Student: How does a nanobody grip a largely helical surface where greasy side chains lie among charged and polar ones? Covering the first can mean stripping water from the second. My target is a GNAT acetyltransferase domain-containing protein from Pseudomonadota.

Target: MPDLHIVSMADAPRVAEAVAALLQELDPTGHRTATTLFPVVTETLSLQSVTGILATDEKGTAGLVMLNDCAAIYAGGRFGEITELWIRPDLRSQGLASRMLHKVREIGATRGWHRIEVGAPNRATWARTLAFYQREGFAEVGPRLRCLL

Starting nanobody: QVQLVESGGGPVEAGGSLRLSCAASGRTSSIYVMAWFRQAPGKEREFLSVLDLSEDITSIADSVKGRFTMSRDPAKITVYLQMNGLKPEDTAVYYCAAVTYSRDYSSGLRRSYIDWGQGTQVTVSS

Predicted structure:
């Protein structure tokens, strides 16, 4: 049973490894590794609006959830955004993602979040990920658009 | 920019110890994280330890926990990697890294960068 804890800067390498694994799954042609992600991970973890939850077991990192503490008028004020969710492949479909999302709900309750939002991944993984979130009570609200700067 | 110089590598017999050091120079006041990595022949660079300079907290990779310890000189930006119980598997080039903030002059926005040292070779013989 993986242990959950709140990420600190000392966890930056584990966060970088988990995010690298996630991005590799989403885009296998990409070249983002834990080493290349390390600076942006440390920068992101230094932000007070960012919270991470790590799951760890005997083999190391079992899962990661990264969150933004956000505010928007349409959301009724303060809300949370899930920016990364990754479960190590050998632990999938065993309830770890649901446990981590329960922890997110607890954090949100303490902080007074009115809702939790998450962006859908690309089409290749969307159906399974969407089904998981729908079972957890999320509803689709519309597409997300990106403009690179 | 930050310049990093590693030292203390070399040949060592299995079971032995080495202490690596990394001296930072240049714009060191902008460093907020320092780390040790290693790269064995034919493998990708592997994380070993990280030091959060603002909180003075360290973390060590599970693969070397109990054998390697990261520390710093409180008077200056110099970090150490104490390596005990060395094994032939520890043979690698060891790299120091620093993560710094730098102001983008044209935009005024703050950016994070990683600077690497040149590396120091550690060779563990049986």
């Amino acid at each position: 049973m993986p242990d959950l804890h709140i990420v600190s800067m000392a966890d930056a390498p584990r966060v970088a490894e988990a995010v690298a694994a996630l991005l590799q799954e989403l885009d296998p042609t990409g070249h983002r590794t834990a080493t290349t992600l390390f600076p942006v991970v440390t920068e992101t973890l230094s932000l007070q609006s960012v919270t991470g939850i790590l799951a760890t077991d005997e083999k190391g990192t079992a899962g990661l959830v990264m969150l933004n503490d956000c505010a928007a008028i349409y959301a009724g004020g303060r809300f949370g955004e899930i920016t990364e969710l990754w479960i190590r492949p050998d632990l999938r479909s065993q309830g770890l993602a649901s446990r981590m999302l329960h922890k997110v709900r607890e954090i949100g309750a303490t902080r007074g979040w009115h809702r939790i939002e998450v962006g859908a991944p690309n089409r290749a993984t969307w159906a399974r990920t969407l089904a998981f979130y729908q079972r957890e009570g999320f509803a689709e609200v519309g597409p997300r658009l990106r403009c690179l700067l | 920019q930050v310049q990093l110089v590693e030292s203390g590598g070399g040949p060592v017999e299995a079971g032995g110890s080495l202490r690596l050091s990394c001296a930072a120079s240049g714009r060191t006041s902008s460093i907020y994280v320092m780390a040790w990595f290693r790269q064995a022949p034919g493998k990708e660079r592997e994380f070993l330890s990280v030091l959060d300079l603002s909180e003075d907290i360290t973390s060590i990779a599970d693969s070397v926990k109990g054998r390697f310890t990261m520390s710093r000189d409180p008077a200056k930006i110099t970090v150490y990697l104490q390596m005990n119980g060395l094994k032939p598997e520890d043979t690698a080039v060891y790299y120091c890294a620093a993560v710094t903030y730098s102001r983008d002059y044209s935009s005024g926005l703050r950016r994070s960068y990683i600077d690497w040292g040149q590396g120091t070779q550690v060779t563990v013989s049986s």

Tutor: Every structure and effect here is computed, not measured. Numbering runs sequentially along each chain, without an antibody scheme. Mutations are always in the binder, and each trial builds on the template, the best design so far.

Student: The starting design has no reliable pose, so no contacts to go on. What are Tyr101 to Asn and Ser112 to Ile, in CDR3, likely to do to binding?

Tutor: Likely nothing. The pose stays uncertain, and the template stands.

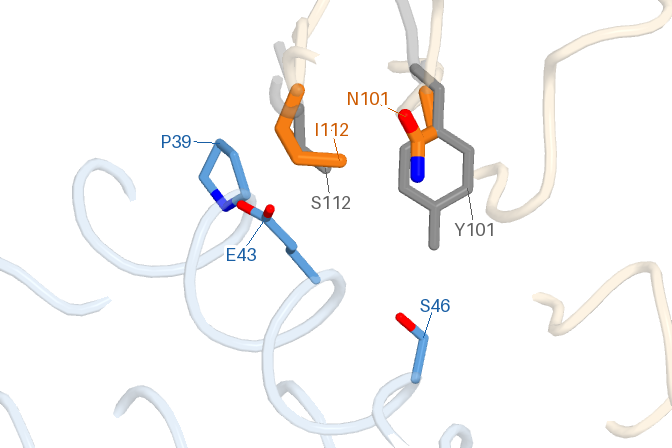
Tyr101 to Asn and Ser112 to Ile near target Pro39, Glu43 and Ser46, with old side chains gray, new ones orange and target residues blue. In every panel, a dashed line is a polar contact in that particular model; a bond that most other predictions lack is treated as absent in the text.

Student: How would Ser59 to Asn in CDR2 and Thr100 to Ser in CDR3 change the interaction?

Tutor: They are predicted to strengthen it, and both enter the template. A pose emerges, with Asn59 against target Ala10, hydrogen bonding to its backbone. Ser100 makes no consistent contact, so the longer amide's reach is the likelier, though unproven, explanation.

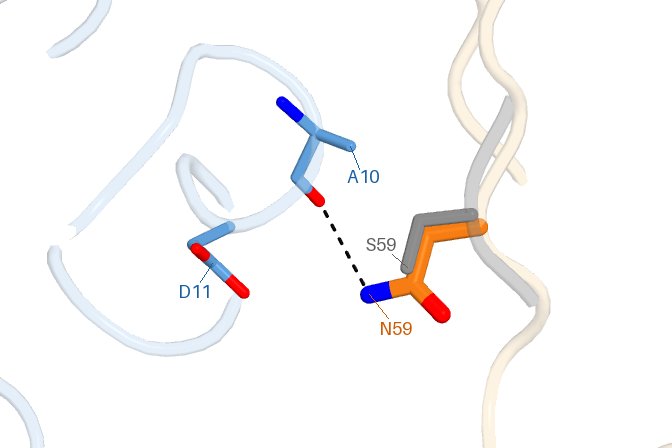
Ser59 to Asn near target Ala10 and Asp11.

Student: Val33 in CDR1 rests on target Met9, Phe38 and Thr42, while Ile57 grazes target Ala10. How does binding shift with Val33 to Asn and Ile57 to Leu?

Tutor: Sharply downward in the prediction, with no dependable pose. Burying an amide in that greasy patch is probably costly.

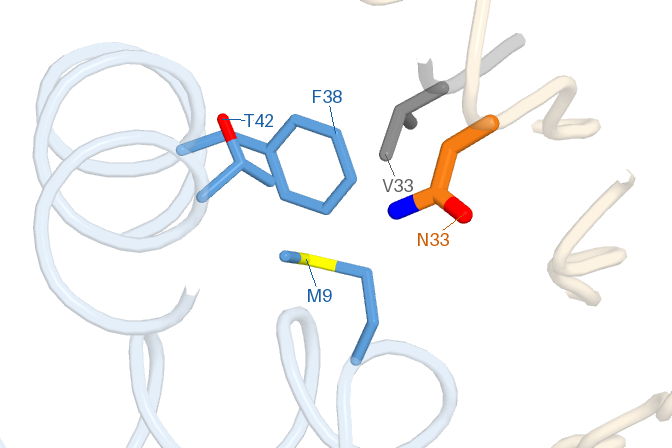
Val33 to Asn near target Met9, Phe38 and Thr42.

Student: Asp52 touches target Met9, and Ser112 target Glu43. What should Asp52 to Glu and Ser112 to Arg do?

Tutor: Likely diminish binding greatly. The pose dissolves. Arginine could pair with glutamate, but either longer side chain may lack room.

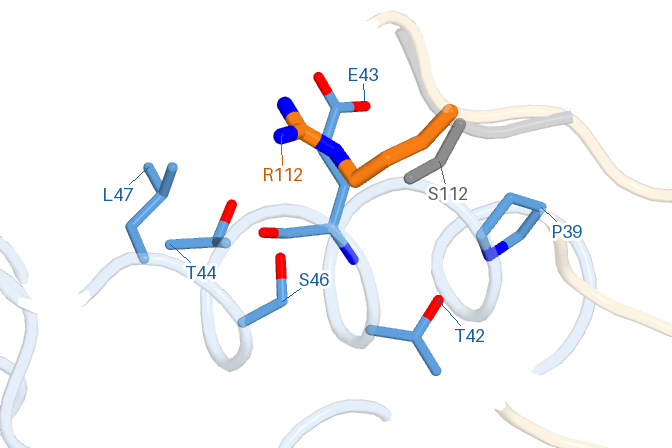
Ser112 to Arg, overlaid on the earlier pose, near target Pro39, Thr42 and Glu43.

Student: Tyr32 lies against target Met9 and Thr42, while Ser54 has no regular contact. How would Tyr32 to Arg and Ser54 to Lys affect the interaction?

Tutor: They should strengthen it, and both are kept. Arg32 retains target Met9, and Lys54 finds no steady partner. Binder Val99 and Ser112 gain target Pro39, as binder Arg45 loses target Thr35. The nanobody may be settling differently.

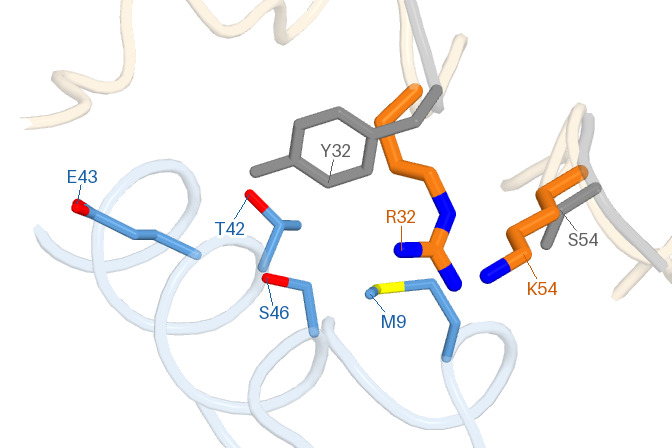
Tyr32 to Arg and Ser54 to Lys near target Met9, Thr42, Glu43 and Ser46.

Student: Ile57 and Asn59 both meet target Ala10, Asn59 with its hydrogen bond. Does binding shift with Ile57 to Trp and Asn59 to Ile?

Tutor: Predicted binding drops steeply, leaving no clear pose. Isoleucine's side chain cannot make that bond, and tryptophan may crowd the site.

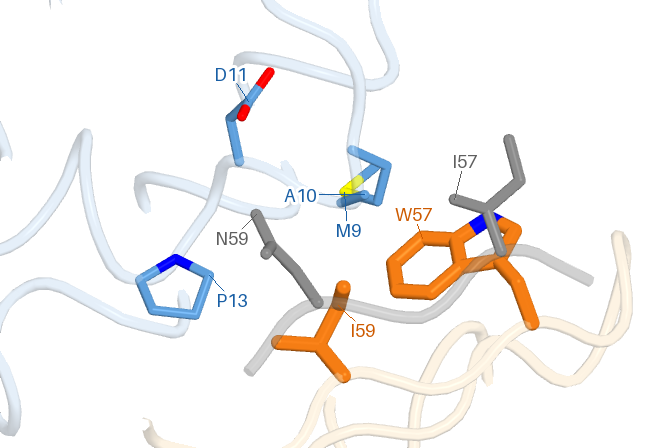
Ile57 to Trp and Asn59 to Ile near target Met9, Ala10, Asp11 and Pro13.

Student: Val50 covers target Ala10 and Pro13, and Val99 target Phe38 and Pro39. What are Val50 to Thr and Val99 to Ile likely to do?

Tutor: Likely diminish binding greatly, with the pose unresolved. One swaps a methyl for a hydroxyl and the other adds a carbon, suggesting a snug, nonpolar fit.

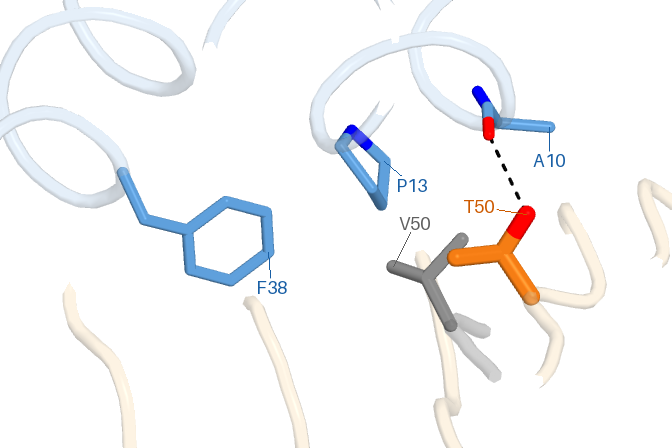
Val50 to Thr near target Ala10, Pro13 and Phe38.

Student: Arg32 touches target Met9, and Asn59 still bonds to target Ala10. How would Arg32 to Met and Asn59 to Val change things?

Tutor: They would weaken the modelled interaction. Met32 touches target Thr42 instead, and Val59 meets target Ala10 without the hydrogen bond, a plausible cost. Binder Tyr101 gains a bond to target Ser46, but binder Ile57 and Ser112 lose packing.

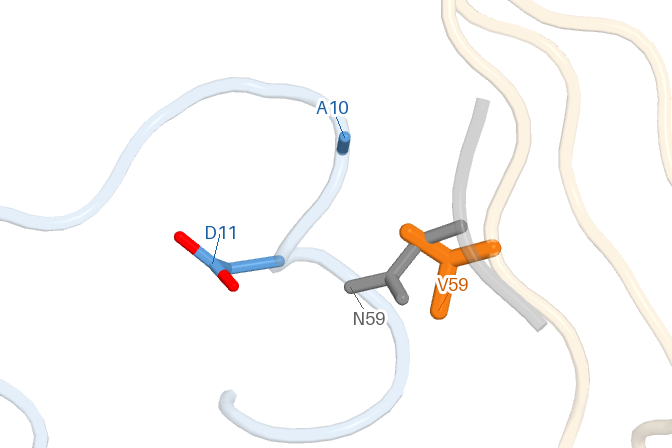
Asn59 to Val near target Ala10 and Asp11.

Student: Val33 sits on target Met9, Phe38 and Thr42, and Thr58 brushes target Ala10. Which way does binding go with Val33 to Tyr and Thr58 to Val?

Tutor: Far downward, by prediction, with no trustworthy pose. An aromatic ring probably overfills the valine's space, though Val58 could contribute.

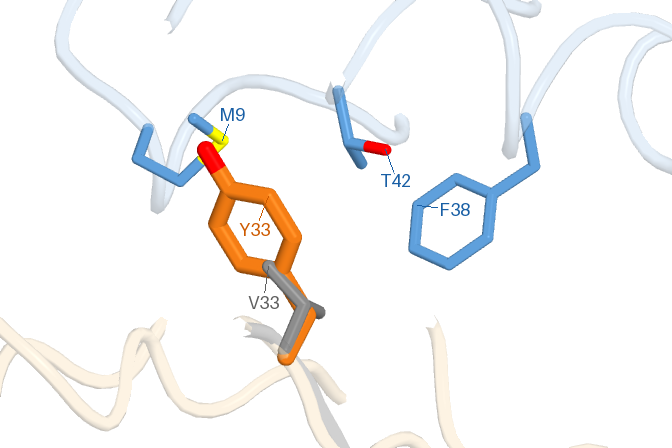
Val33 to Tyr, overlaid on the earlier pose, near target Met9, Phe38 and Thr42.

Student: Ser112 hydrogen bonds to target Glu43 and the backbone of target Pro39, beside Val99's patch. What should Ser112 to Asn, Val99 to Leu and Thr58 to Val do together?

Tutor: Likely diminish binding severely. No pose holds. Both variants enlarging Val99 fare badly, hinting at limited room, but neither isolates it.

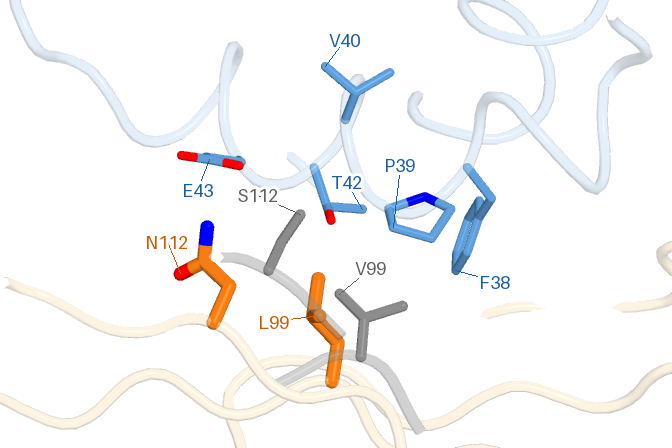
Ser112 to Asn and Val99 to Leu near target Phe38, Pro39, Thr42 and Glu43.

Student: Tyr101 lies on target Glu43 and Ser46, bonding to the backbone of target Thr42 and Glu43. Arg32 meets target Met9. How would Tyr101 to His and Arg32 to Gly alter the interaction?

Tutor: They are expected to weaken it, and the pose becomes uncertain. Glycine offers nothing to pack with, and histidine has less reach than tyrosine.

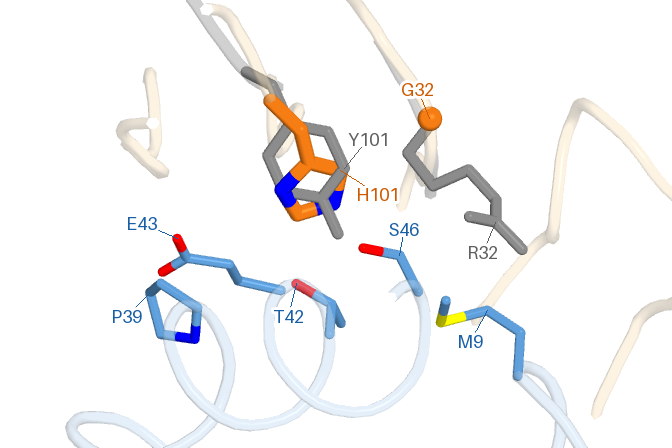
Tyr101 to His and Arg32 to Gly near target Met9, Thr42, Glu43 and Ser46.

Student: Tyr101 and Ser112 both still hydrogen bond around target Glu43. How does binding shift with Tyr101 to Leu and Ser112 to Val?

Tutor: Strongly upward in the prediction, and both join the template. Those bonds disappear, yet Leu101 leans on target Glu43, Val112 covers target Pro39 and Glu43, and binder Arg32 and Val99 gain target Thr42. Proline's ring and glutamate's stem offer nonpolar surface, so packing may matter more than bonds that water could supply.

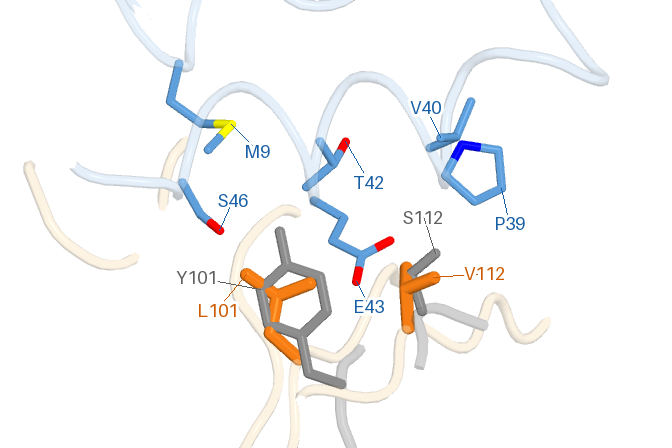
Tyr101 to Leu and Ser112 to Val near target Pro39, Thr42, Glu43 and Ser46.

Student: Leu101 touches target Glu43, and Ile114 target Pro39. What are Leu101 to Asn and Ile114 to Leu likely to do?

Tutor: Likely diminish binding greatly. Leu114 keeps its contact, but Asn101 only skims target Glu43, which points toward lost nonpolar packing.

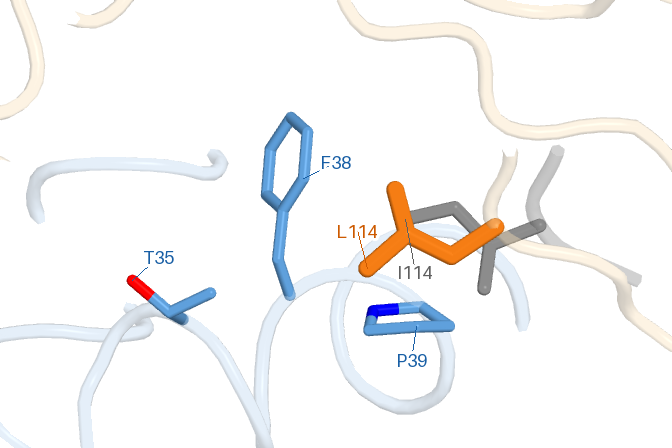
Ile114 to Leu near target Thr35, Phe38 and Pro39.

Student: Arg32 now spans target Met9 and Thr42, and Thr58 still grazes target Ala10. How would Arg32 to Thr and Thr58 to Ile change the interaction?

Tutor: They should weaken it markedly, leaving no credible pose. Threonine may be too short at 32, though every variant removing Thr58's hydroxyl also fares badly.

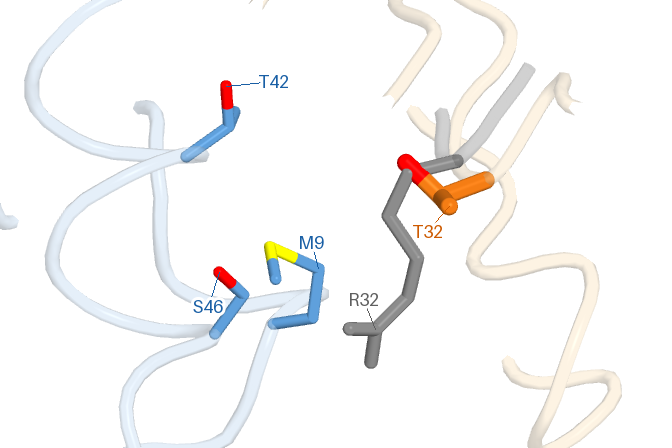
Arg32 to Thr near target Met9, Thr42 and Ser46.

Student: With Arg32 on target Met9 and Thr42, and Ile114 on target Pro39, how does binding shift with Arg32 to Phe and Ile114 to Phe?

Tutor: Predicted binding falls a long way. Phe32 keeps those partners and Phe114 adds target Phe38, but binder Val33, Val99 and Leu101 lose contacts. The rings may prop the surfaces apart.

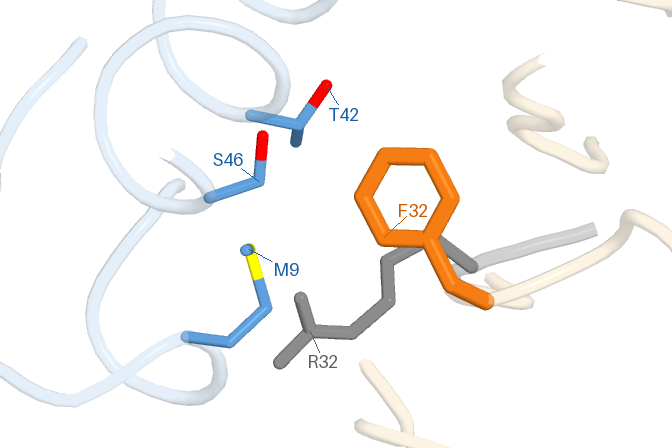
Arg32 to Phe near target Met9, Thr42 and Ser46.

Student: Ile57 rests on target Ala10, while Ser102 and Tyr113 have no lasting contacts. What should Ile57 to Glu, Ser102 to Leu and Tyr113 to Glu do?

Tutor: Likely enhance binding, and all are kept. Glu57 still touches target Ala10 and adds a hydrogen bond to target Ser8. That may explain the gain, though Leu102 and Glu113, without steady contacts, could act indirectly.

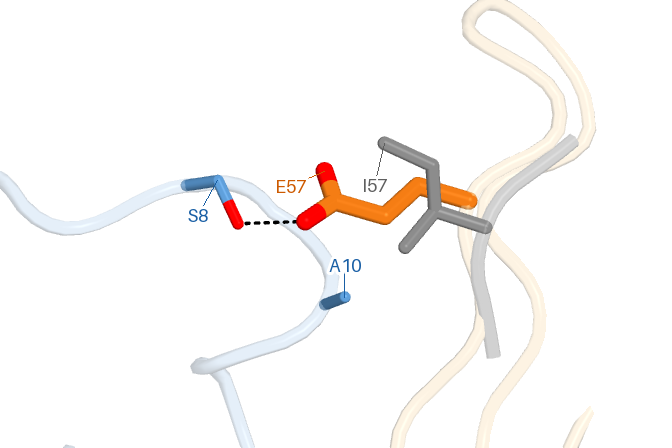
Ile57 to Glu near target Ser8 and Ala10.

Student: Which design comes out best?

Tutor: That one, with a confidently modelled interface and far better predicted binding than the start.

Final nanobody: QVQLVESGGGPVEAGGSLRLSCAASGRTSSIRVMAWFRQAPGKEREFLSVLDLKEDETNIADSVKGRFTMSRDPAKITVYLQMNGLKPEDTAVYYCAAVSLLRDYSSGLRRVEIDWGQGTQVTVSS

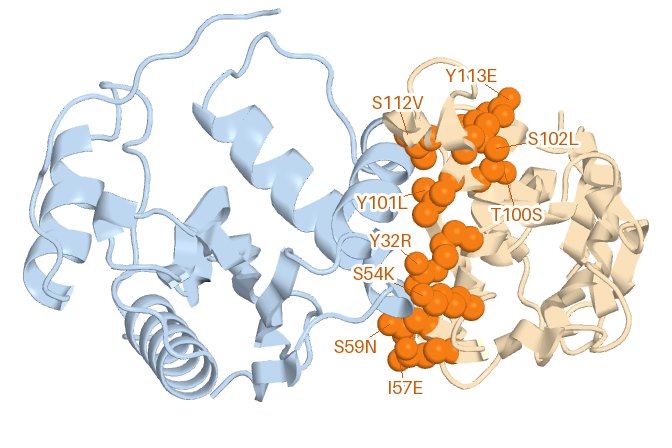
The final complex, with target pale blue, binder pale orange and side chains differing from the start as orange spheres.

Student: So what does this target want?

Tutor: The predictions favor a compact nonpolar core: binder Val33, Val50 and Val99 over target Met9, Ala10, Pro13, Phe38, Pro39 and Thr42, supported by framework Phe37 and Phe47. Binder Leu101, Val112 and Ile114 extend that aliphatic cover across target Pro39 and Glu43, while long, flexible Arg32 spans target Met9 and Thr42.

Polar groups suit the edge. Binder Glu57 bonds to target Ser8, Asn59 to target Asp11 and the Ala10 backbone, and Asp62 forms a salt bridge with target Arg14, although binder Lys65 puts a like charge nearby.

The predictions argue against polar or larger replacements for the core valines, rings or short side chains at 32, a ring at 114, and losing the amide at 59. Since mutations always come in groups, these preferences remain inferences.